Variants of a minibinder against a bacterial TfoX N-terminal domain-containing protein

The target is a TfoX N-terminal domain-containing protein from bacteria.

Target sequence: MAPREALVDRVRAALAHTPRVAEKRMFGGITFMVNGKMCISAGHQRLMCRIDPELHETAIARRGVRTVRMKGRAYRGFVYVREEAVASRRDLHYWVRLCLGFNKRAKSSRRRRKE

Starting binder: SEESELEFAILELVEDIYQEHKAKISPEKVLRIVAKAFPGYDYETVKRLVLRAIEIYRELVKEFEGEEQ

Backbone model:
Amino acid sequence: MAPREALVDRVRAALAHTPRVAEKRMFGGITFMVNGKMCISAGHQRLMCRIDPELHETAIARRGVRTVRMKGRAYRGFVYVREEAVASRRDLHYWVRLCLGFNKRAKSSRRRRKE
Amino acid sequence: SEESELEFAILELVEDIYQEHKAKISPEKVLRIVAKAFPGYDYETVKRLVLRAIEIYRELVKEFEGEEQ
């Protein structure tokens, strides 16, 4: 059997033409920051995607996708996607495009200091 | 994979535990609760996944605490 390409490497390749991408070790994997904002994170066998909150309910209706929860509430627009749900390049690029599309409007991280 | 499914289930349970306790629970107690919920799995595997899930949760809170909705 040929070795399976790691999910992080697949996401990195999908972002090869995206400007201003930085990688940070976060969320149990590698988080891709685009324009200084969290865009998509690749763990060992799942993604964490930041998408348009208006798409949240549609997103979690897909198999292998569910809400990220924190501080006693669901954060709309943050979803986990199991690796099996992005086994194909087409499915991976679907999520990458959603994340990049929202990234233009996303707010900077709370920890970011601004002059 | 079987570990991927376990990790996902542990993430869910850790998130639920923190929601129920309003994030006022020690990592050691979280581990004990999760370990009891998955008794048929290797303890060192469960521990590793729980610690990872706790780190993920804490990082999420730090990064997005100021974002409402």

All structures and outcomes here are computed predictions, untested by experiment.

What happens if F64, in the binder's third helix, takes the edit F64->R?

Prediction: The mutant comes out behind the starting design. F64 rests against the target's M38, M70, Y75 and F78, hydrophobic surroundings that probably suit an aromatic ring better than a charge. The mutant has no reliable placement, so its contacts are unknown.

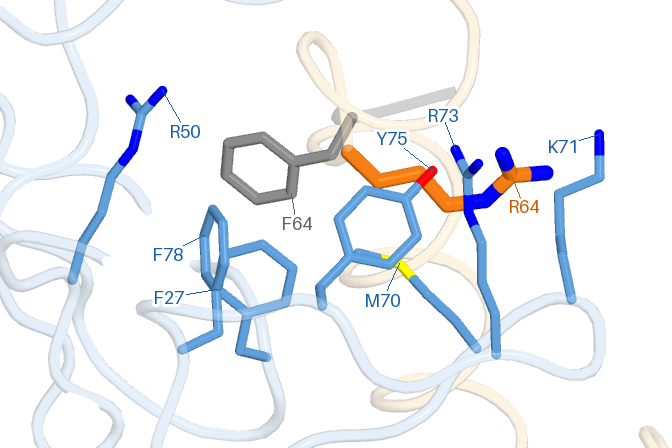
F64->R, overlaid on the earlier pose, with the old side chain gray, the new one orange and target residues, including M70, Y75 and F78, blue. Only one of the repeated predictions is pictured each time, with dashes for its possible hydrogen bonds; a bond that most other predictions lack is treated as absent in the text.

How do E5->W and E12->V in the first helix fare alongside E63->A in the third?

Prediction: They are expected to reduce affinity sharply. E5 and E12 form salt bridges with target R82 and R66, while E63 lies against target M26 and F27. Losing these acids may hurt on so basic a surface, but the blame cannot be divided.

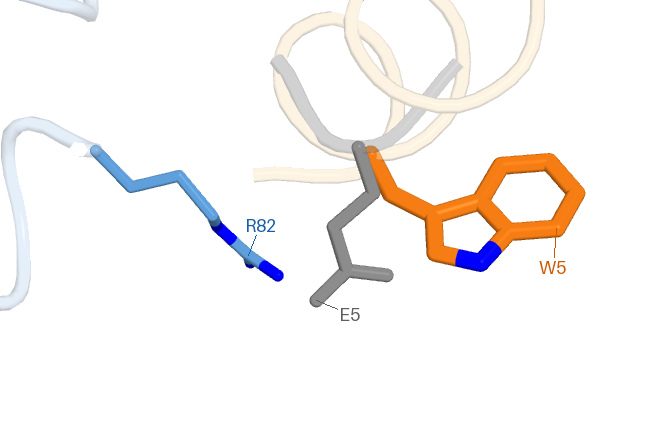
E5->W, overlaid on the earlier pose beside target R82.

What about a larger hydrophobic residue in the third helix, L60->F?

Prediction: This edit is predicted to be strongly deleterious. L60 nestles among the target's F27, M48, V68 and M70. No dependable pose emerges with phenylalanine, whose rigid ring may be too bulky for the space.

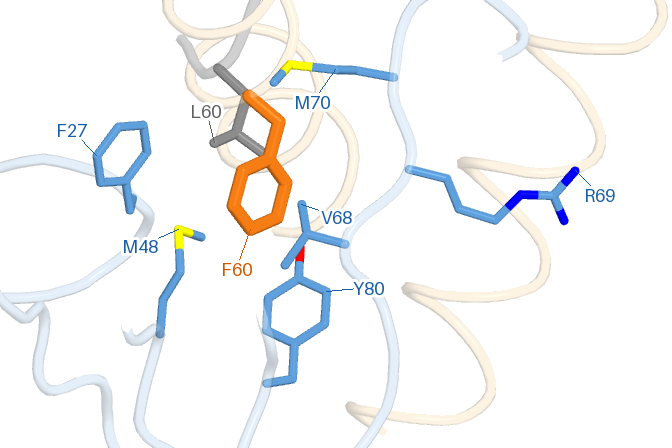
L60->F, overlaid on the earlier pose among target F27, M48, V68 and M70.

Suppose the third helix takes K62->V, F64->Y and E67->R together?

Prediction: The mutant falls behind, with its placement uncertain. K62 has no lasting target contact to lose. Tyrosine brings a hydroxyl to the hydrophobic site of F64, and arginine replaces the acid paired with target R50; either could be costly.

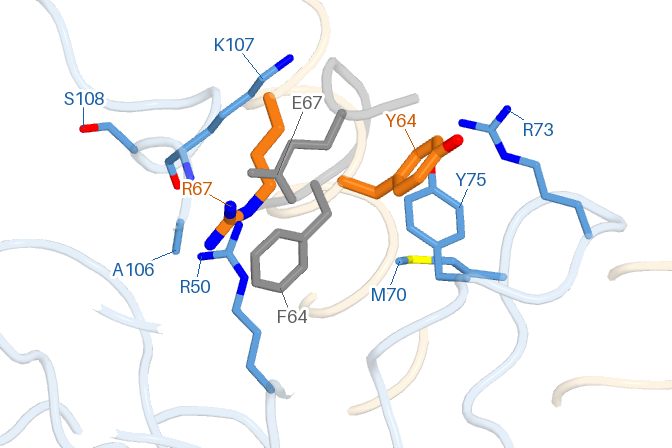
F64->Y and E67->R, overlaid on the earlier pose near target R50, M70 and Y75.

What does F64->L do by itself?

Prediction: It is expected to reduce affinity, and no trustworthy pose results. Leucine is still hydrophobic, so the patch around target Y75 and F78 seems to ask for the size and flat face of phenylalanine too.

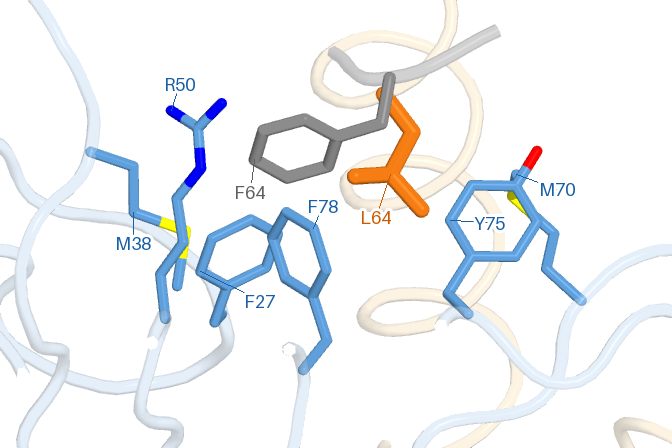
F64->L with target M38, M70, Y75 and F78.

Where do E15->D in the first helix and L60->G and E65->Y in the third leave us?

Prediction: Far behind, without a settled pose. The edits shorten a side chain touching target R69, strip away the packing of L60 and remove the acid paired with target K71. Glycine may also loosen the helix.

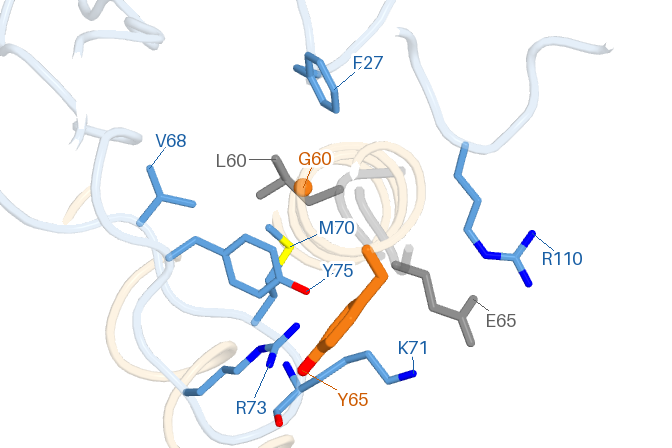
L60->G and E65->Y, overlaid on the earlier pose near target F27, M70 and K71.

And if we edit near both ends of the binder, with E3->H, S4->Y and E67->N?

Prediction: The set is predicted to be deleterious. E3 only grazes target Q45, but S4 hydrogen-bonds to it, and E67 pairs with target R50. Those polar links may be missed, although the new pose is too uncertain to tell.

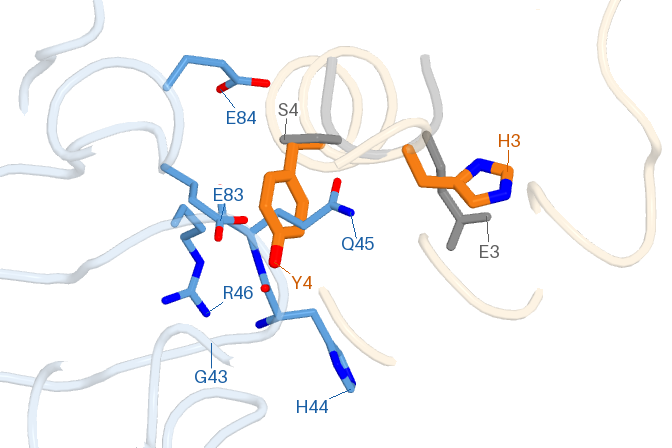
S4->Y and E3->H, overlaid on the earlier pose near target H44, Q45 and E84.

What follows from E68->V, in the binder's tail?

Prediction: This edit is expected to enhance affinity greatly, and the mutant replaces the starting design as the running best. A salt bridge with target R73 gives way to packing against target F78, plausibly extending the hydrophobic interface. The binder also shifts: its E15 gains a salt bridge with target R66, while its E5 loses the one with target R82. The benefit may therefore reach beyond the edited position.

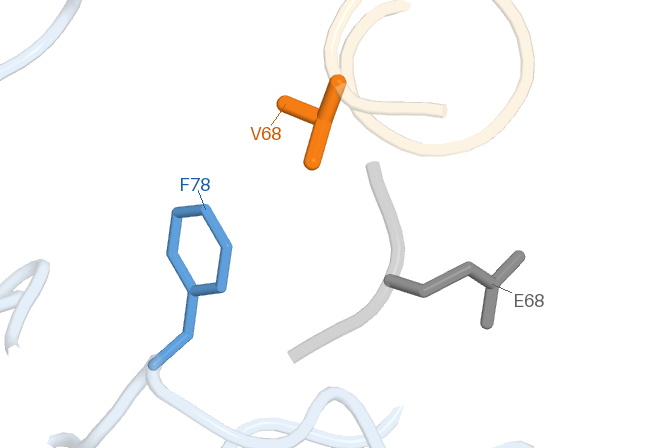
E68->V beside target F78, with the old binder overlaid on the new pose.

With binder V68 carried forward, what do E7->L, V61->W and Q69->V bring?

Prediction: The mutant comes out far behind and cannot be placed reliably. V61, in the third helix, sits against target M70 and K71, where tryptophan may not fit. The contacts of E7 with target H44, and of the terminal Q69 with target R73 and Y75, could matter too.

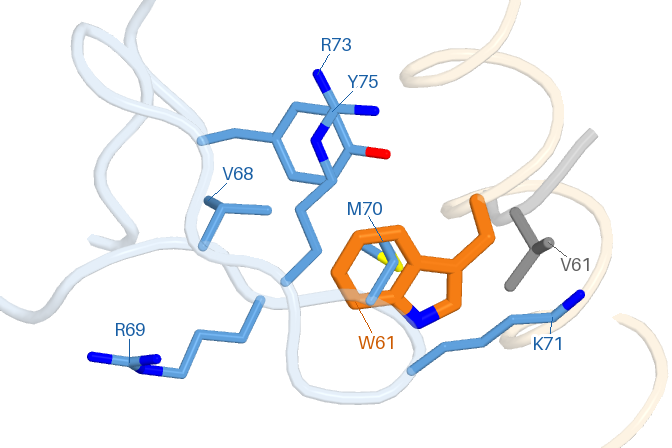
V61->W, overlaid on the earlier pose near target M70, K71 and Y75.

How about E7->N, V68->T and Q69->Y?

Prediction: A large loss of affinity is expected, with no clear pose. Threonine resembles valine in shape but would bring a hydroxyl to target F78. That is one possible cause, inseparable here from the edits at binder positions 7 and 69.

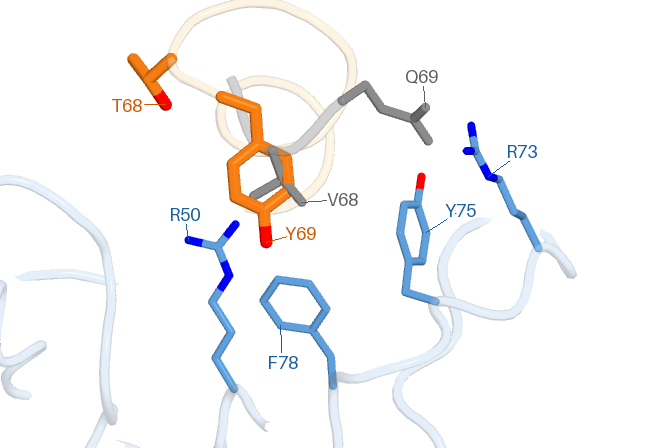
Q69->Y and V68->T, overlaid on the earlier pose near target R73, Y75 and F78.

What if the third helix trades an acid for a hydrophobic residue, E63->L?

Prediction: The trade is predicted to be strongly deleterious. Glutamate lies against target M26 and F27, whereas leucine meets target F27 and F78. The binder moves, and its E12 and E15 lose salt bridges to target R82 and R46. New hydrogen bonds near its N terminus apparently do not compensate.

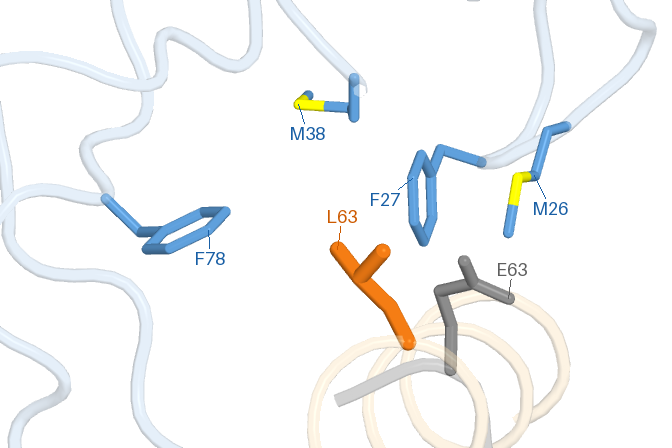
E63->L with target M26, F27, M38 and F78.

How does the combination of E7->S, Q19->Y and L60->V compare?

Prediction: It comes out ahead and becomes the running best. In the first helix, S7 gives up contact with target H44, and Y19 exchanges hydrogen bonds to the target backbone for packing along target R69, G72 and R73. V60 still touches target F27 and M70, so a smaller hydrophobic residue appears to be accommodated. No edit can be credited individually.

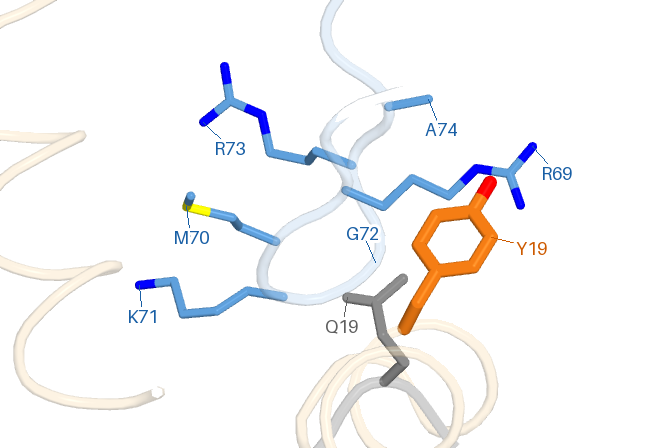
Q19->Y with target R69, G72 and R73.

From there, what is the effect of V61->I, F64->V and E67->L?

Prediction: The mutant lands behind the running best. I61 keeps the same partners, while L67 exchanges target M26 and a salt bridge with target K24 for target M38, R50 and F78. V64 retains target Y75 and F78 but no longer reaches the target's F27, M48, V68 or M70, a likely source of the loss.

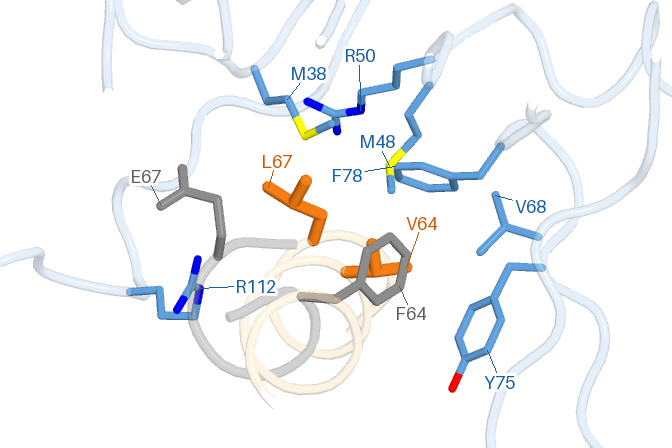
F64->V and E67->L with target M38, R50, Y75 and F78.

What comes of adding an acid to the first helix through S4->E?

Prediction: The edit is predicted to be roughly neutral and is not kept. The backbone hydrogen bond with target Q45 survives while the side-chain one disappears, suggesting that the serine hydroxyl contributes little.

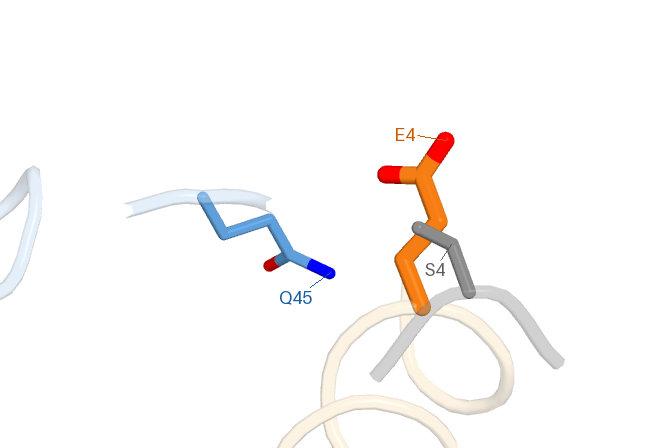
S4->E beside target Q45.

What should we expect of E15->F, E63->R and E65->H?

Prediction: They are expected to reduce affinity substantially, and the pose is unresolved. E15 and E65 pair with target R46 and K71, and E63 hydrogen-bonds to the backbone of target F27. Replacing them all probably spoils the match to this positively charged surface.

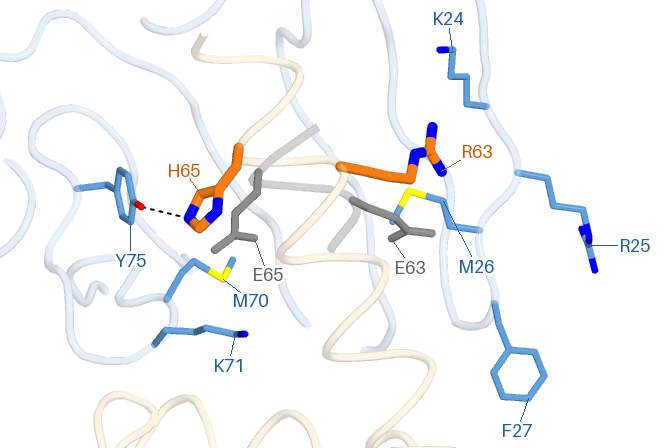
E63->R and E65->H with target M26, F27 and K71.

How do S7->E, Y19->N and E67->Y fare together?

Prediction: They are predicted to be beneficial and are all kept. E7 merely brushes target Q45, while N19 hydrogen-bonds to the backbone of target R69, K71 and G72. Y67 gives up the salt bridge with target K24, but lies against target M26, F27 and M38 and hydrogen-bonds to that last residue's backbone. Either N19 or Y67, or both, could explain the gain. Meanwhile, binder V68 moves from target F78 to Y75.

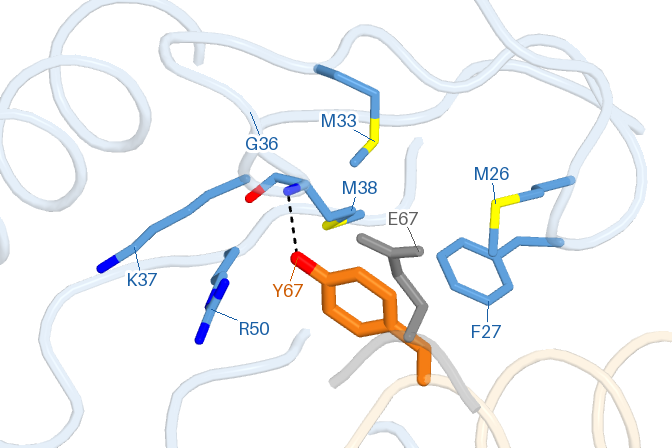
E67->Y with target M26, F27 and M38.

This mutant is the best overall, far ahead of the start in the prediction. Its net edits are Q19->N, L60->V, E67->Y and E68->V.

Final binder: SEESELEFAILELVEDIYNEHKAKISPEKVLRIVAKAFPGYDYETVKRLVLRAIEIYREVVKEFEGYVQ

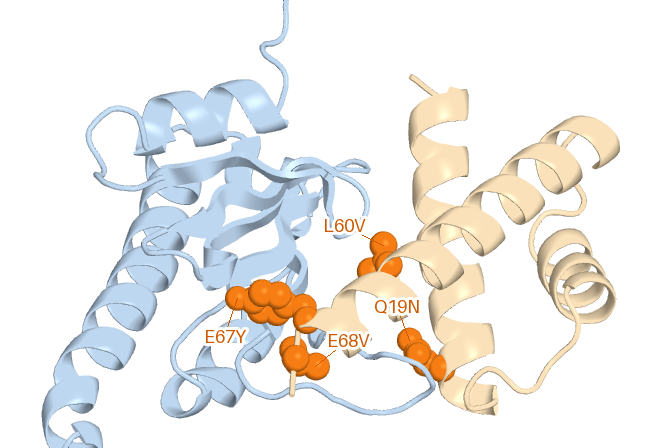
The whole final complex, with the target pale blue, the binder pale orange and side chains that differ from the start as orange spheres.

So what does this target want from a binder? The predictions favor a hydrophobic face on the third helix and tail, covering the target's F27, M38, M70, Y75 and F78. On the binder, that means phenylalanine at 64, compact side chains such as valine at 60 and 61, tyrosine at 67, and valine at 68, the only gain traced to a single edit.

Around that face, they favor binder acids at 12, 15, 16 and 65 to meet the target's R46, R66, R82 and K71, with binder E63 and N19 hydrogen-bonding to the target backbone. Binder F8 also packs at the interface, though it is never varied. They disfavor replacing binder F64 or E63 and putting phenylalanine at 60. Less certainly, since the evidence comes from combined edits, they also disfavor glycine at 60, tryptophan at 61 and removing several interface acids at once.